# Nanobody recognition of a cupin domain-containing protein

The target is a cupin domain-containing protein, or possibly one domain of it: MDLLQGDDVLDDVLFVSLEEVCESEPFSGFKVRFVHTRFMTLAYWQVGAGSVLPVHRHPHEQVMNVVKGKFELTIENATRRLESGVVAVIPPDAEHYGRAITDCFIIDVFYPIREDLV

The starting nanobody, numbered sequentially rather than by an antibody convention, is: QVQLVESGGGLVQPGGSLRLSCAASGFTIRNYSIGWYRQAPGKQRELVARFFSGFGTYYADSVKGRFTISGDNAKNTVYLQMNSLKPEDTAVYYCNAAKFNAGTGEYEEDYWGQGTQVTVSS

Predicted complex (target, then binder):
């Protein structure tokens, strides 16, 4: 079975095994698998300890879930240490940046679909 | 061979608009963080806007709400739409492509275009 590419839109797919999705590394220390559905994008991140997320924004609402590890996130002027059980909601066009304190596994959900990644 | 070619500069009155283009060859813009910098006479080069592959965009405070960076993967080209131009926007605008190293916090594989002049004259 061929691997799913990170820019594939999965309109008719009901089930996806992440093992079959191509991993990419847009920045050193940030490895990701993307799942683009009809309406939203999910990003499954493996982030190395100490890795820096530079300040940026996008029009998509982002929900950030640190499933494993600790990640310090700043949204506008508010800073929080994220870990399992804490959900960050990043409003559209809100500037945000951060740093992985430990190795992290992070699930980001974007609405609408990240068309800039397709 | 990596090449970045800027175009779209020119002379415009205050309040006017210009659209700068940065055409890339030798690499795919999807794989790089692409930025626009500007340098006015006697000043240091400053970052104006940057597109971070996989993350989003950054804008300097001086241009927020007036400038928009965007990309066209099919044309391998990045644009800077500049609206509500002011005399202080006068500068040579440079396109830059780089990969951000999140472990060091530094940019790598740093490539620059030749620049395009923007003059906002009352």
């Amino acid at each position: 079975m061929d691997l799913l590419q990170g820019d594939d839109v999965l309109d008719d797919v009901l089930f996806v095994s992440l093992e079959e999705v191509c991993e990419s590394e847009p920045f050193s220390g940030f490895k990701v698998r993307f799942v683009h559905t009809r309406f939203m994008t999910l990003a499954y991140w493996q982030v190395g300890a100490g890795s820096v997320l530079p300040v940026h924004r996008h029009p998509h609402e982002q929900v950030m879930n640190v499933v494993k590890g600790k990640f310090e996130l700043t949204i506008e002027n508010a800073t929080r240490r994220l870990e399992s059980g804490v959900v960050a909601v990043i409003p559209p066009d809100a500037e945000h940046y951060g740093r992985a304190i430990t190795d992290c596994f992070i699930i980001d959900v974007f609405y609408p679909i990240r068309e800039d990644l397709v | 061979q990596v090449q970045l070619v800027e175009s779209g500069g020119g002379l415009v009155q205050p309040g006017g608009s210009l659209r700068l283009s940065c055409a890339a060859s030798g690499f795919t813009i999807r794989n790089y963080s692409i930025g626009w910098y500007r340098q006015a006479p006697g000043k240091q080069r400053e970052l104006v806007a940057r597109f971070f592959s996989g993350f989003g965009t950054y804008y300097a405070d001086s241009v927020k709400g007036r400038f928009t960076i965007s990309g066209d993967n099919a044309k391998n080209t990045v644009y800077l739409q500049m609206n509500s131009l002011k005399p202080e926007d006068t500068a040579v605008y440079y396109c830059n492509a780089a990969k951000f190293n999140a472990g060091t916090g530094e940019y790598e594989e740093d490539y620059w275009g030749q620049g395009t002049q923007v003059t906002v004259s009352s």

All structures and outcomes here are computed predictions, and none has been tested by experiment.

## 1. Y58V

The first edit shrinks Tyr58, a residue in the binder's CDR2 that rests against target Val55. The mutant ranks worse than the starting design and is not kept. It has no reliable modelled pose, so its contacts cannot be read. A short, branched valine may be unable to cover the surface that the tyrosine ring reaches.

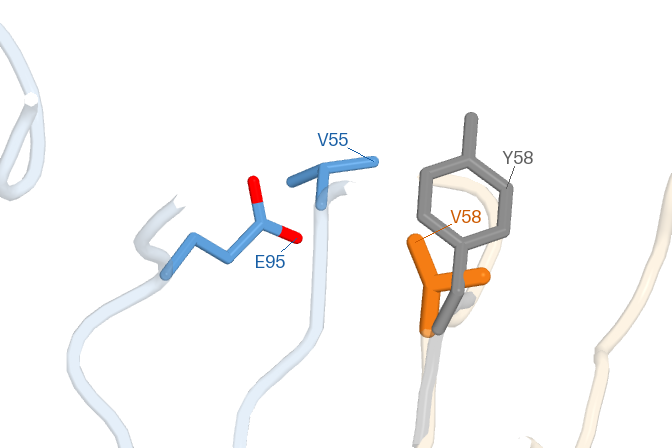
Y58V is shown with target Val55 and Glu95, with the old side chain in gray, the new one in orange and target residues in blue. The close-ups each come from a single predicted structure, whose polar contacts are dashed; a bond that most other predictions lack is treated as absent in the text.

## 2. Y59Q

Next along CDR2, Tyr59 lies against target Arg57 and is replaced by glutamine. Predicted binding is essentially unchanged, so tyrosine stays. Gln59 hydrogen-bonds to the same arginine, and binder Phe52 picks up a contact with target His56. A polar contact appears to serve about as well as ring packing here.

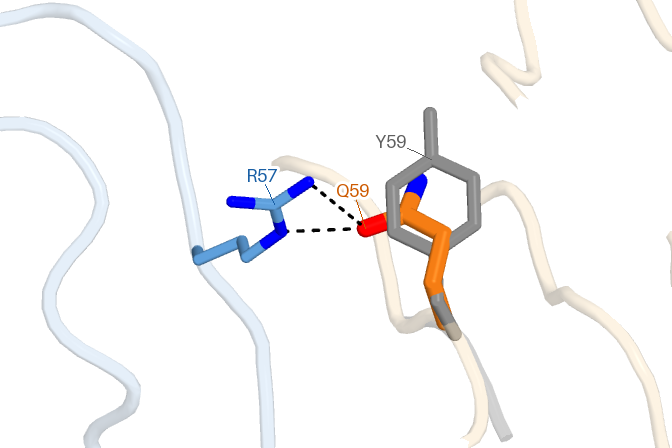
Y59Q is shown beside target Arg57.

## 3. G56Y

Gly56 in CDR2 only grazes target His56, Arg57 and Arg114. Putting tyrosine there is predicted to destabilize the complex severely, and the edit is dropped. The mutant cannot be placed on the target with confidence. There may be no room for a ring, or the loop may need a backbone conformation that glycine adopts most easily.

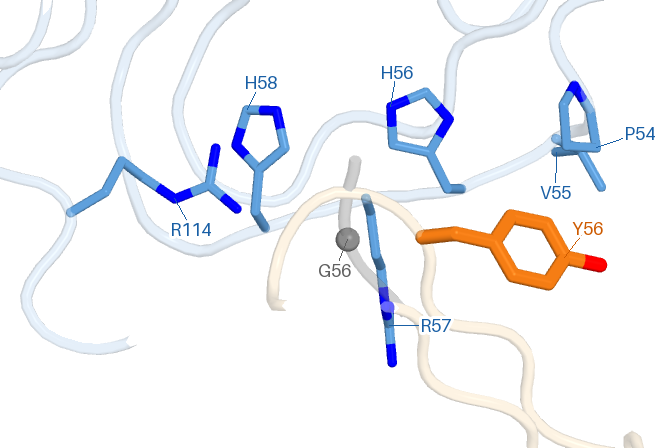
G56Y is shown with target residues Pro54 through His58 and Arg114.

## 4. G56M + Y58F

Methionine replaces the lightly touching Gly56, while binder Tyr58, on target Val55, loses its hydroxyl. This mutant ranks far worse, leaving the starting design as the running best. Its binding mode is uncertain, and the effects of the edits cannot be separated. Losing the glycine is the likelier cause, given mutant 3, but phenylalanine at 58 is not tested alone.

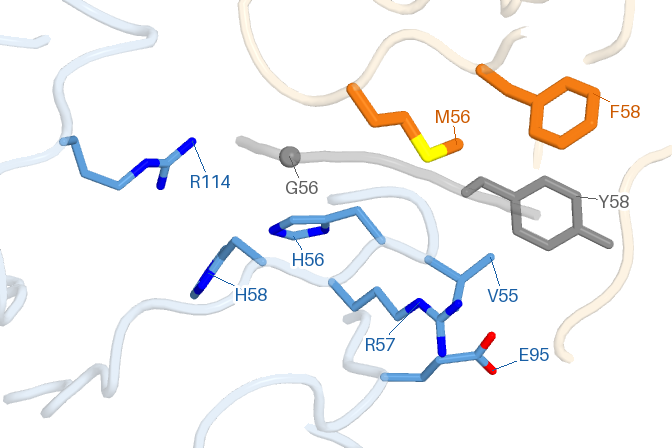
G56M + Y58F is shown with target Val55 through His58, Glu95 and Arg114.

## 5. F51L + G54R

Both edits fall in CDR2, where Phe51 has no consistent target contact and Gly54 brushes target Trp45, Arg114 and Leu117. Predicted binding is much weaker, and neither edit is retained. No dependable pose emerges. The new arginine could crowd the site or repel target Arg114, but the leucine could equally disturb the loop's internal support.

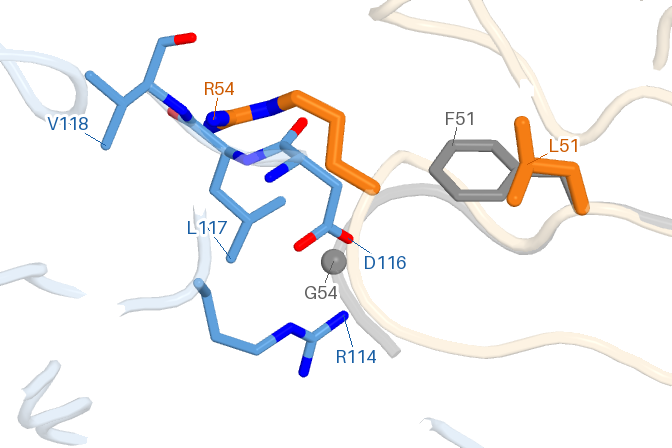
F51L + G54R, laid onto the earlier design's pose, is shown with target Arg114, Asp116, Leu117 and Val118.

## 6. S33A + S53F

Two binder serines change: Ser33 in CDR1, which makes no lasting target contact, and Ser53 in CDR2, which skims target Pro26 and Phe27. The pair is predicted to stabilize the complex, and the mutant becomes the running best.

Phe53 reaches Leu117 in a target helix, and binder Phe55 adds packing on target Pro54. Ala33 stays off the interface. Covering a leucine with an aromatic ring is a plausible source of the gain, although an indirect contribution from the alanine cannot be excluded.

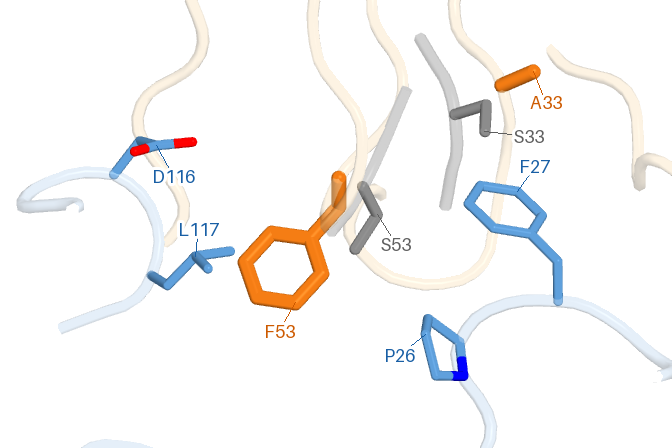
S33A + S53F is shown with target Pro26, Phe27, Asp116 and Leu117.

## 7. A102G

In CDR3, Ala102 packs against target Phe30 and Ser51 and forms a backbone hydrogen bond with target Val52. With its methyl group removed, the design ranks better, so Gly102 is carried forward.

The bond to Val52 survives, and the backbones of binder Gly102 and Gly103 now both bond to that of target Ser28. The alanine's packing disappears, as does the contact between binder Phe100 and target Val52. Glycine may let the loop settle against the target's main chain, which here seems worth more than the lost packing.

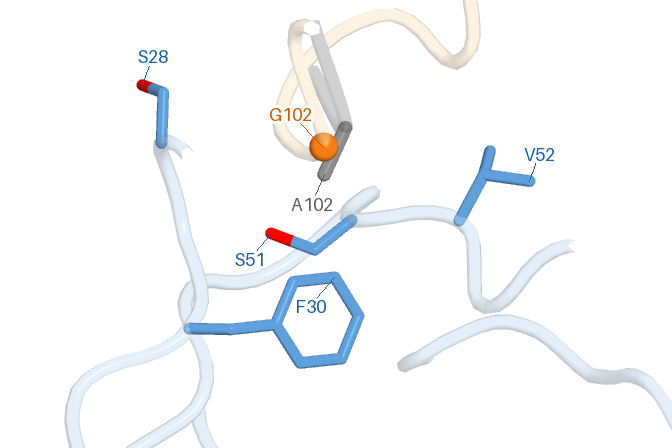
A102G is shown with target Ser28, Phe30, Ser51 and Val52.

## 8. F52M + G103S

Phe52 in CDR2 contacts target Phe27 and Pro54, while Gly103 in CDR3 bonds to the backbone of target Ser28. With methionine and serine in their places, predicted binding is stronger. Both edits join the running best.

Met52 keeps the same partners, and Ser103 adds a side-chain hydrogen bond to Ser28 while preserving the backbone one. Binder Phe53 also gains contact with target Pro26. The added bond, a better fit by the flexible methionine, or both could account for the gain.

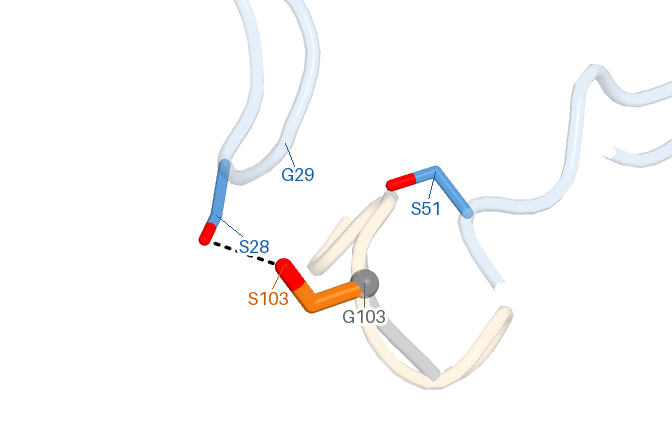
The G103S edit is shown with target Ser28, Gly29 and Ser51.

## 9. F55Y + F100H

These edits make two binder rings more polar. Phe55 in CDR2 nestles among target Phe27, Phe30, Trp45, Leu53, Pro54 and His56, with its backbone bonded to target Arg114. Phe100 in CDR3 lies on target Phe27 and Pro54. The mutant ranks far worse and is discarded.

Tyr55 no longer packs on Phe30 or Trp45, whereas His100 keeps its predecessor's partners. Binder Asn31 and Phe53 lose their hold on target Pro26, although binder Arg30 gains a bond to the backbone of target Leu117. A hydroxyl may fit poorly in the largely hydrophobic pocket, but histidine may share the blame.

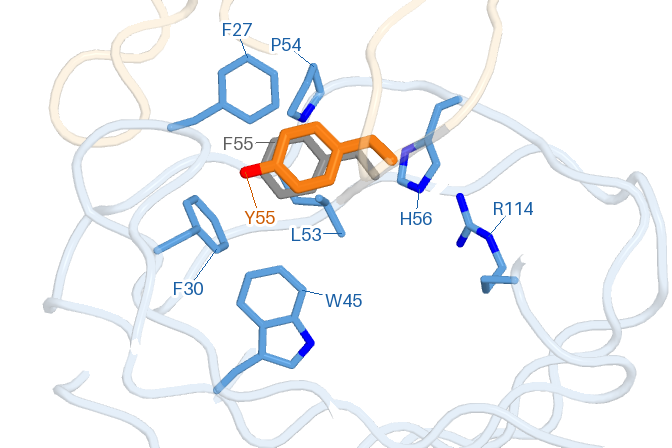
The F55Y edit is shown with target Phe27, Phe30, Trp45, Leu53, Pro54, His56 and Arg114.

## 10. M52F + G102A

Two binder positions return to their starting residues: Met52, on target Phe27 and Pro54, and Gly102, bonded to the backbones of target Ser28 and Val52. Together the reversions are predicted to destabilize the complex, so the running best stands. All those interactions persist, and Ala102 even adds packing on target Phe30. The contacts do not explain the decline.

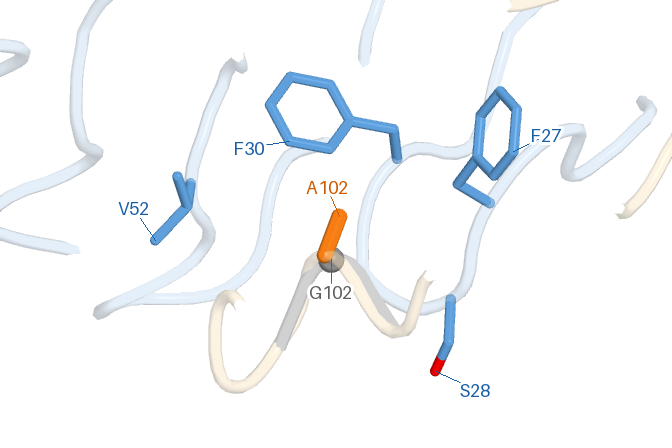
The G102A edit is shown with target Phe27, Ser28, Phe30 and Val52.

## 11. G105V

Gly105 in CDR3 is just within reach of target Val52. Valine at this position leaves the ranking about level and is not adopted. Val105 packs against Val52 and binder Asn101 meets target Ser28, but binder Asn31 and Phe53 lose their contacts with target Pro26. Gains in one loop may be offset by losses in the others.

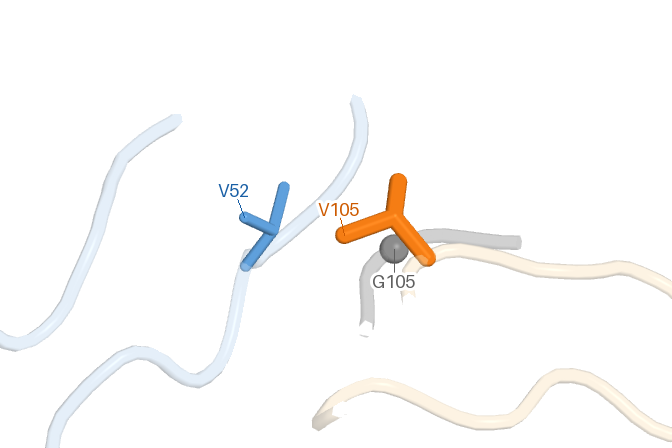
G105V is shown beside target Val52.

## 12. G56Q + G102N

Amide side chains replace two binder glycines: Gly56, close to target His56, Arg57 and Arg114, and Gly102, bonded to target Ser28 and Val52. Predicted binding is far weaker, and both glycines stay. The model finds no convincing placement for the mutant. Aromatic, aliphatic and polar replacements at 56 have now all accompanied large losses, so the result says little about Asn102 itself.

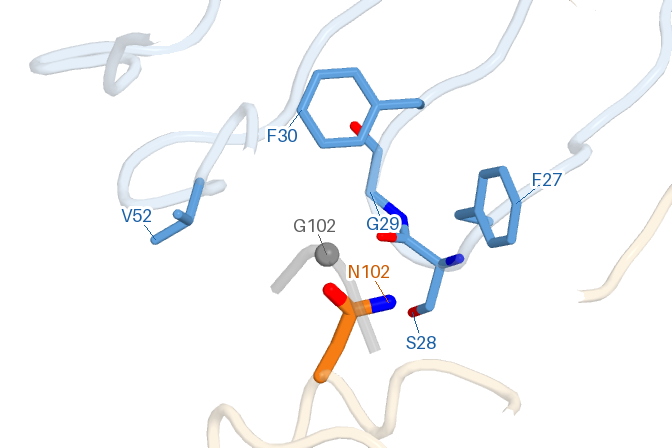
The G102N edit, laid onto the earlier design's pose, is shown with target Phe27 through Phe30 and Val52.

## 13. F100Y

This edit adds a hydroxyl to binder Phe100, whose ring sits on target Phe27 and Pro54. The change is predicted to stabilize the complex and enters the running best.

Tyr100 preserves the packing and forms a hydrogen bond with the backbone of target Val52. The hydroxyl probably helps because it finds a partner without displacing the ring. The same chemical change at binder position 55 finds no such partner in mutant 9.

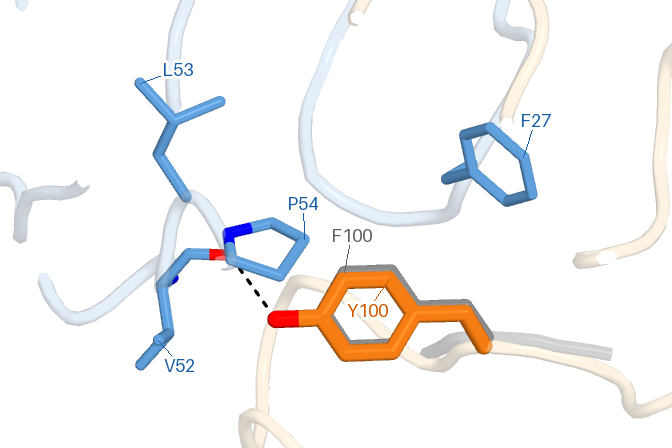
F100Y is shown with target Phe27, Val52, Leu53 and Pro54.

## 14. R30N + Y100I

Arg30 in CDR1 has only glancing contact with target Asp7, Pro26 and Phe27. It becomes asparagine, while isoleucine replaces binder Tyr100, which packs on target Phe27 and Pro54 and bonds to Val52. The result ranks far worse and is set aside.

Asn30 makes no regular contact, and Ile100 keeps the packing but lacks the hydrogen bond. Binder Met52 gains target His56, but Phe55 loses target Pro54, and Asn31 and Ser103 lose their bonds to the backbones of target Pro26 and Ser28, respectively. Losing the tyrosine may loosen the wider interface, though neither edit is isolated.

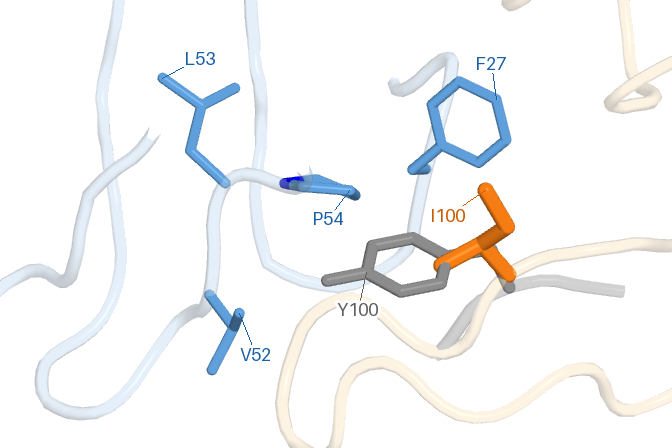
The Y100I edit is shown with target Phe27, Val52, Leu53 and Pro54.

## 15. G54I + F55L

Binder Gly54, at the fringe of target Phe34, Trp45, Arg114 and Leu117, grows to isoleucine, while Phe55 shrinks to leucine in the adjoining pocket. Predicted binding hardly changes, and the running best is retained.

Leu55 gives up target Phe30, Trp45 and the bond to Arg114. Ile54, however, packs on target Pro26, Phe27, Phe34 and Trp45, and the binder backbone now meets Arg114 at positions 53 and 54. Binder Met52 loses target Pro54, and Phe53 loses Leu117. The pair seems to redistribute hydrophobic bulk, with one residue compensating for the other.

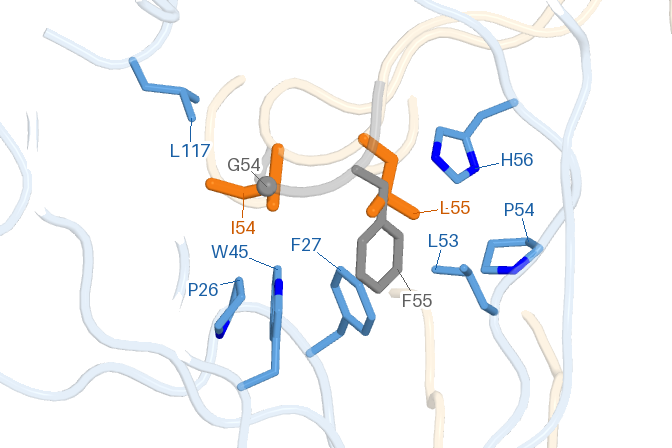
G54I + F55L is shown with target Pro26, Phe27, Trp45, Leu53, Pro54, His56 and Leu117.

## 16. S103T

Binder Ser103 bonds to target Ser28 through both backbone and side chain. The threonine mutant ranks about the same, so serine remains. Thr103 keeps the backbone bond and exchanges the other for packing, while binder Asn73 gains a bond to the backbone of target Asp116. The serine's side-chain bond appears replaceable.

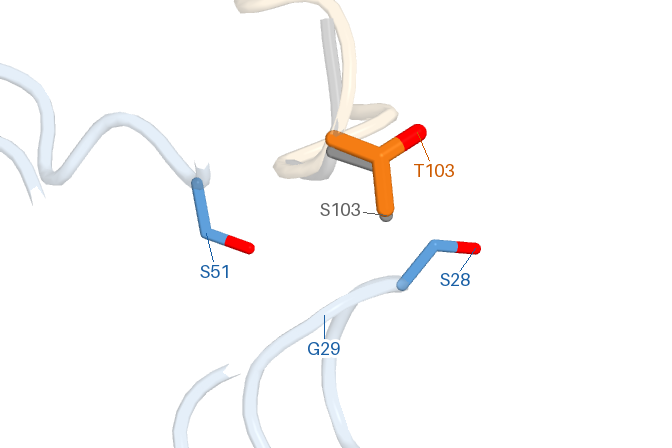
S103T is shown with target Ser28, Gly29 and Ser51.

## 17. G102A + S103G

Binder Gly102 and Ser103, which both bond to target Ser28, revert to the starting pair. Predicted stability is about the same, and the reversion is not kept. The bonds to Ser28 vanish, leaving Gly103 in faint contact with target Gly50. Ala102 regains target Phe30 and Ser51 and retains the bond to Val52. Despite the gain in mutant 7, packing seems able to stand in for the Ser28 bonds in this background.

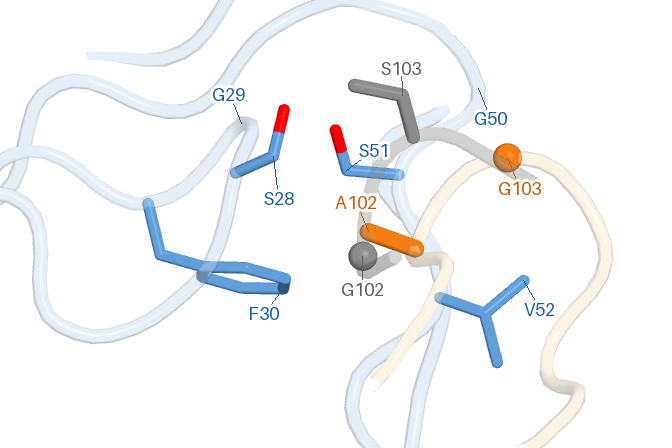
G102A + S103G is shown with target Ser28 through Phe30 and Gly50 through Val52.

## 18. G102S

Serine replaces binder Gly102, whose backbone pairs with target Ser28 and Val52. The ranking holds roughly steady, and glycine is kept. Ser102 maintains the Val52 bond, packs on target Phe30 and Ser51, and reaches the Ser28 backbone with its hydroxyl. Binder Ser103 loses its bonds to Ser28, suggesting another even exchange.

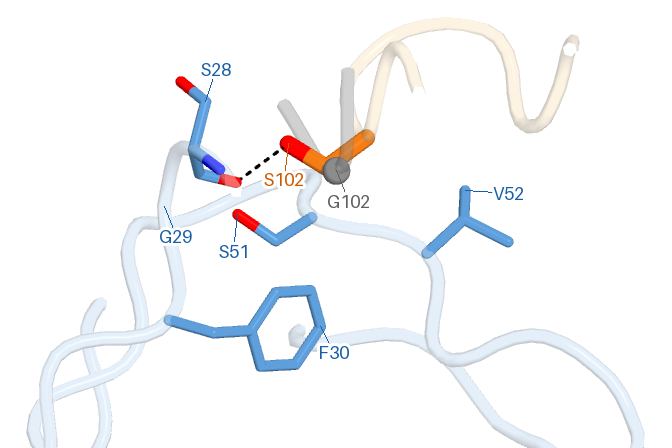
G102S is shown with target Ser28, Gly29, Phe30, Ser51 and Val52.

## The final design

Mutant 13 is the best overall, carrying S33A + F52M + S53F + F100Y + A102G + G103S. It ranks far better than the starting design, and its interface is predicted with confidence.

Its sequence is: QVQLVESGGGLVQPGGSLRLSCAASGFTIRNYAIGWYRQAPGKQRELVARFMFGFGTYYADSVKGRFTISGDNAKNTVYLQMNSLKPEDTAVYYCNAAKYNGSTGEYEEDYWGQGTQVTVSS

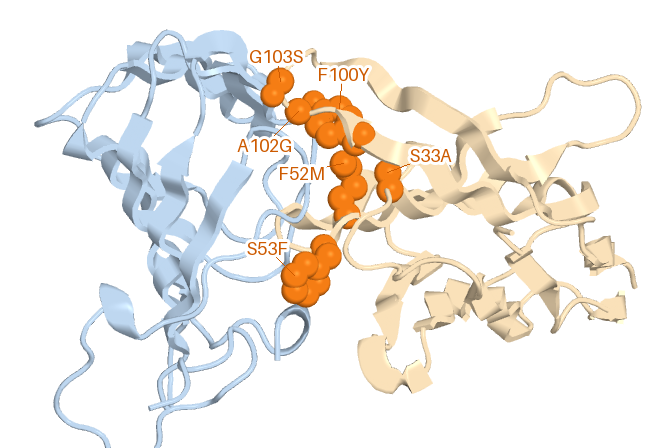
The final complex is shown with the target in pale blue, the binder in pale orange and the side chains that differ from the start as orange spheres.

## What this target wants from a binder

The predictions favor hydrophobic coverage of target Phe27, Pro54 and the pocket lined by Phe30, Trp45 and Leu53. Binder Phe55 fills that pocket, although Ile54 with Leu55 does about as well. Met52 and Tyr100 share Phe27 and Pro54, while Phe53 spans target Pro26 and Leu117. At 100, tyrosine is favored for combining a ring with a bond to the target backbone.

Around this core, the models favor hydrogen bonds to the target's main chain: binder Asn31 to Pro26, Thr57 to Arg57, and position 102 to Val52. Small residues suit binder positions 102 and 103, where bonds to target Ser28 can sometimes be traded for packing. Binder Tyr58 covers target Val55, and framework Lys64 forms a salt bridge with target Glu95 despite lying near Arg57. Binder positions 59 and 105 tolerate the replacements tried.

The clearest changes to avoid are a large side chain at binder Gly56 and valine at 58. The predictions also disfavor Arg54 with Leu51, Tyr55 with His100, and Ile100 with Asn30, though these verdicts apply to the pairs and cannot be assigned to either member alone.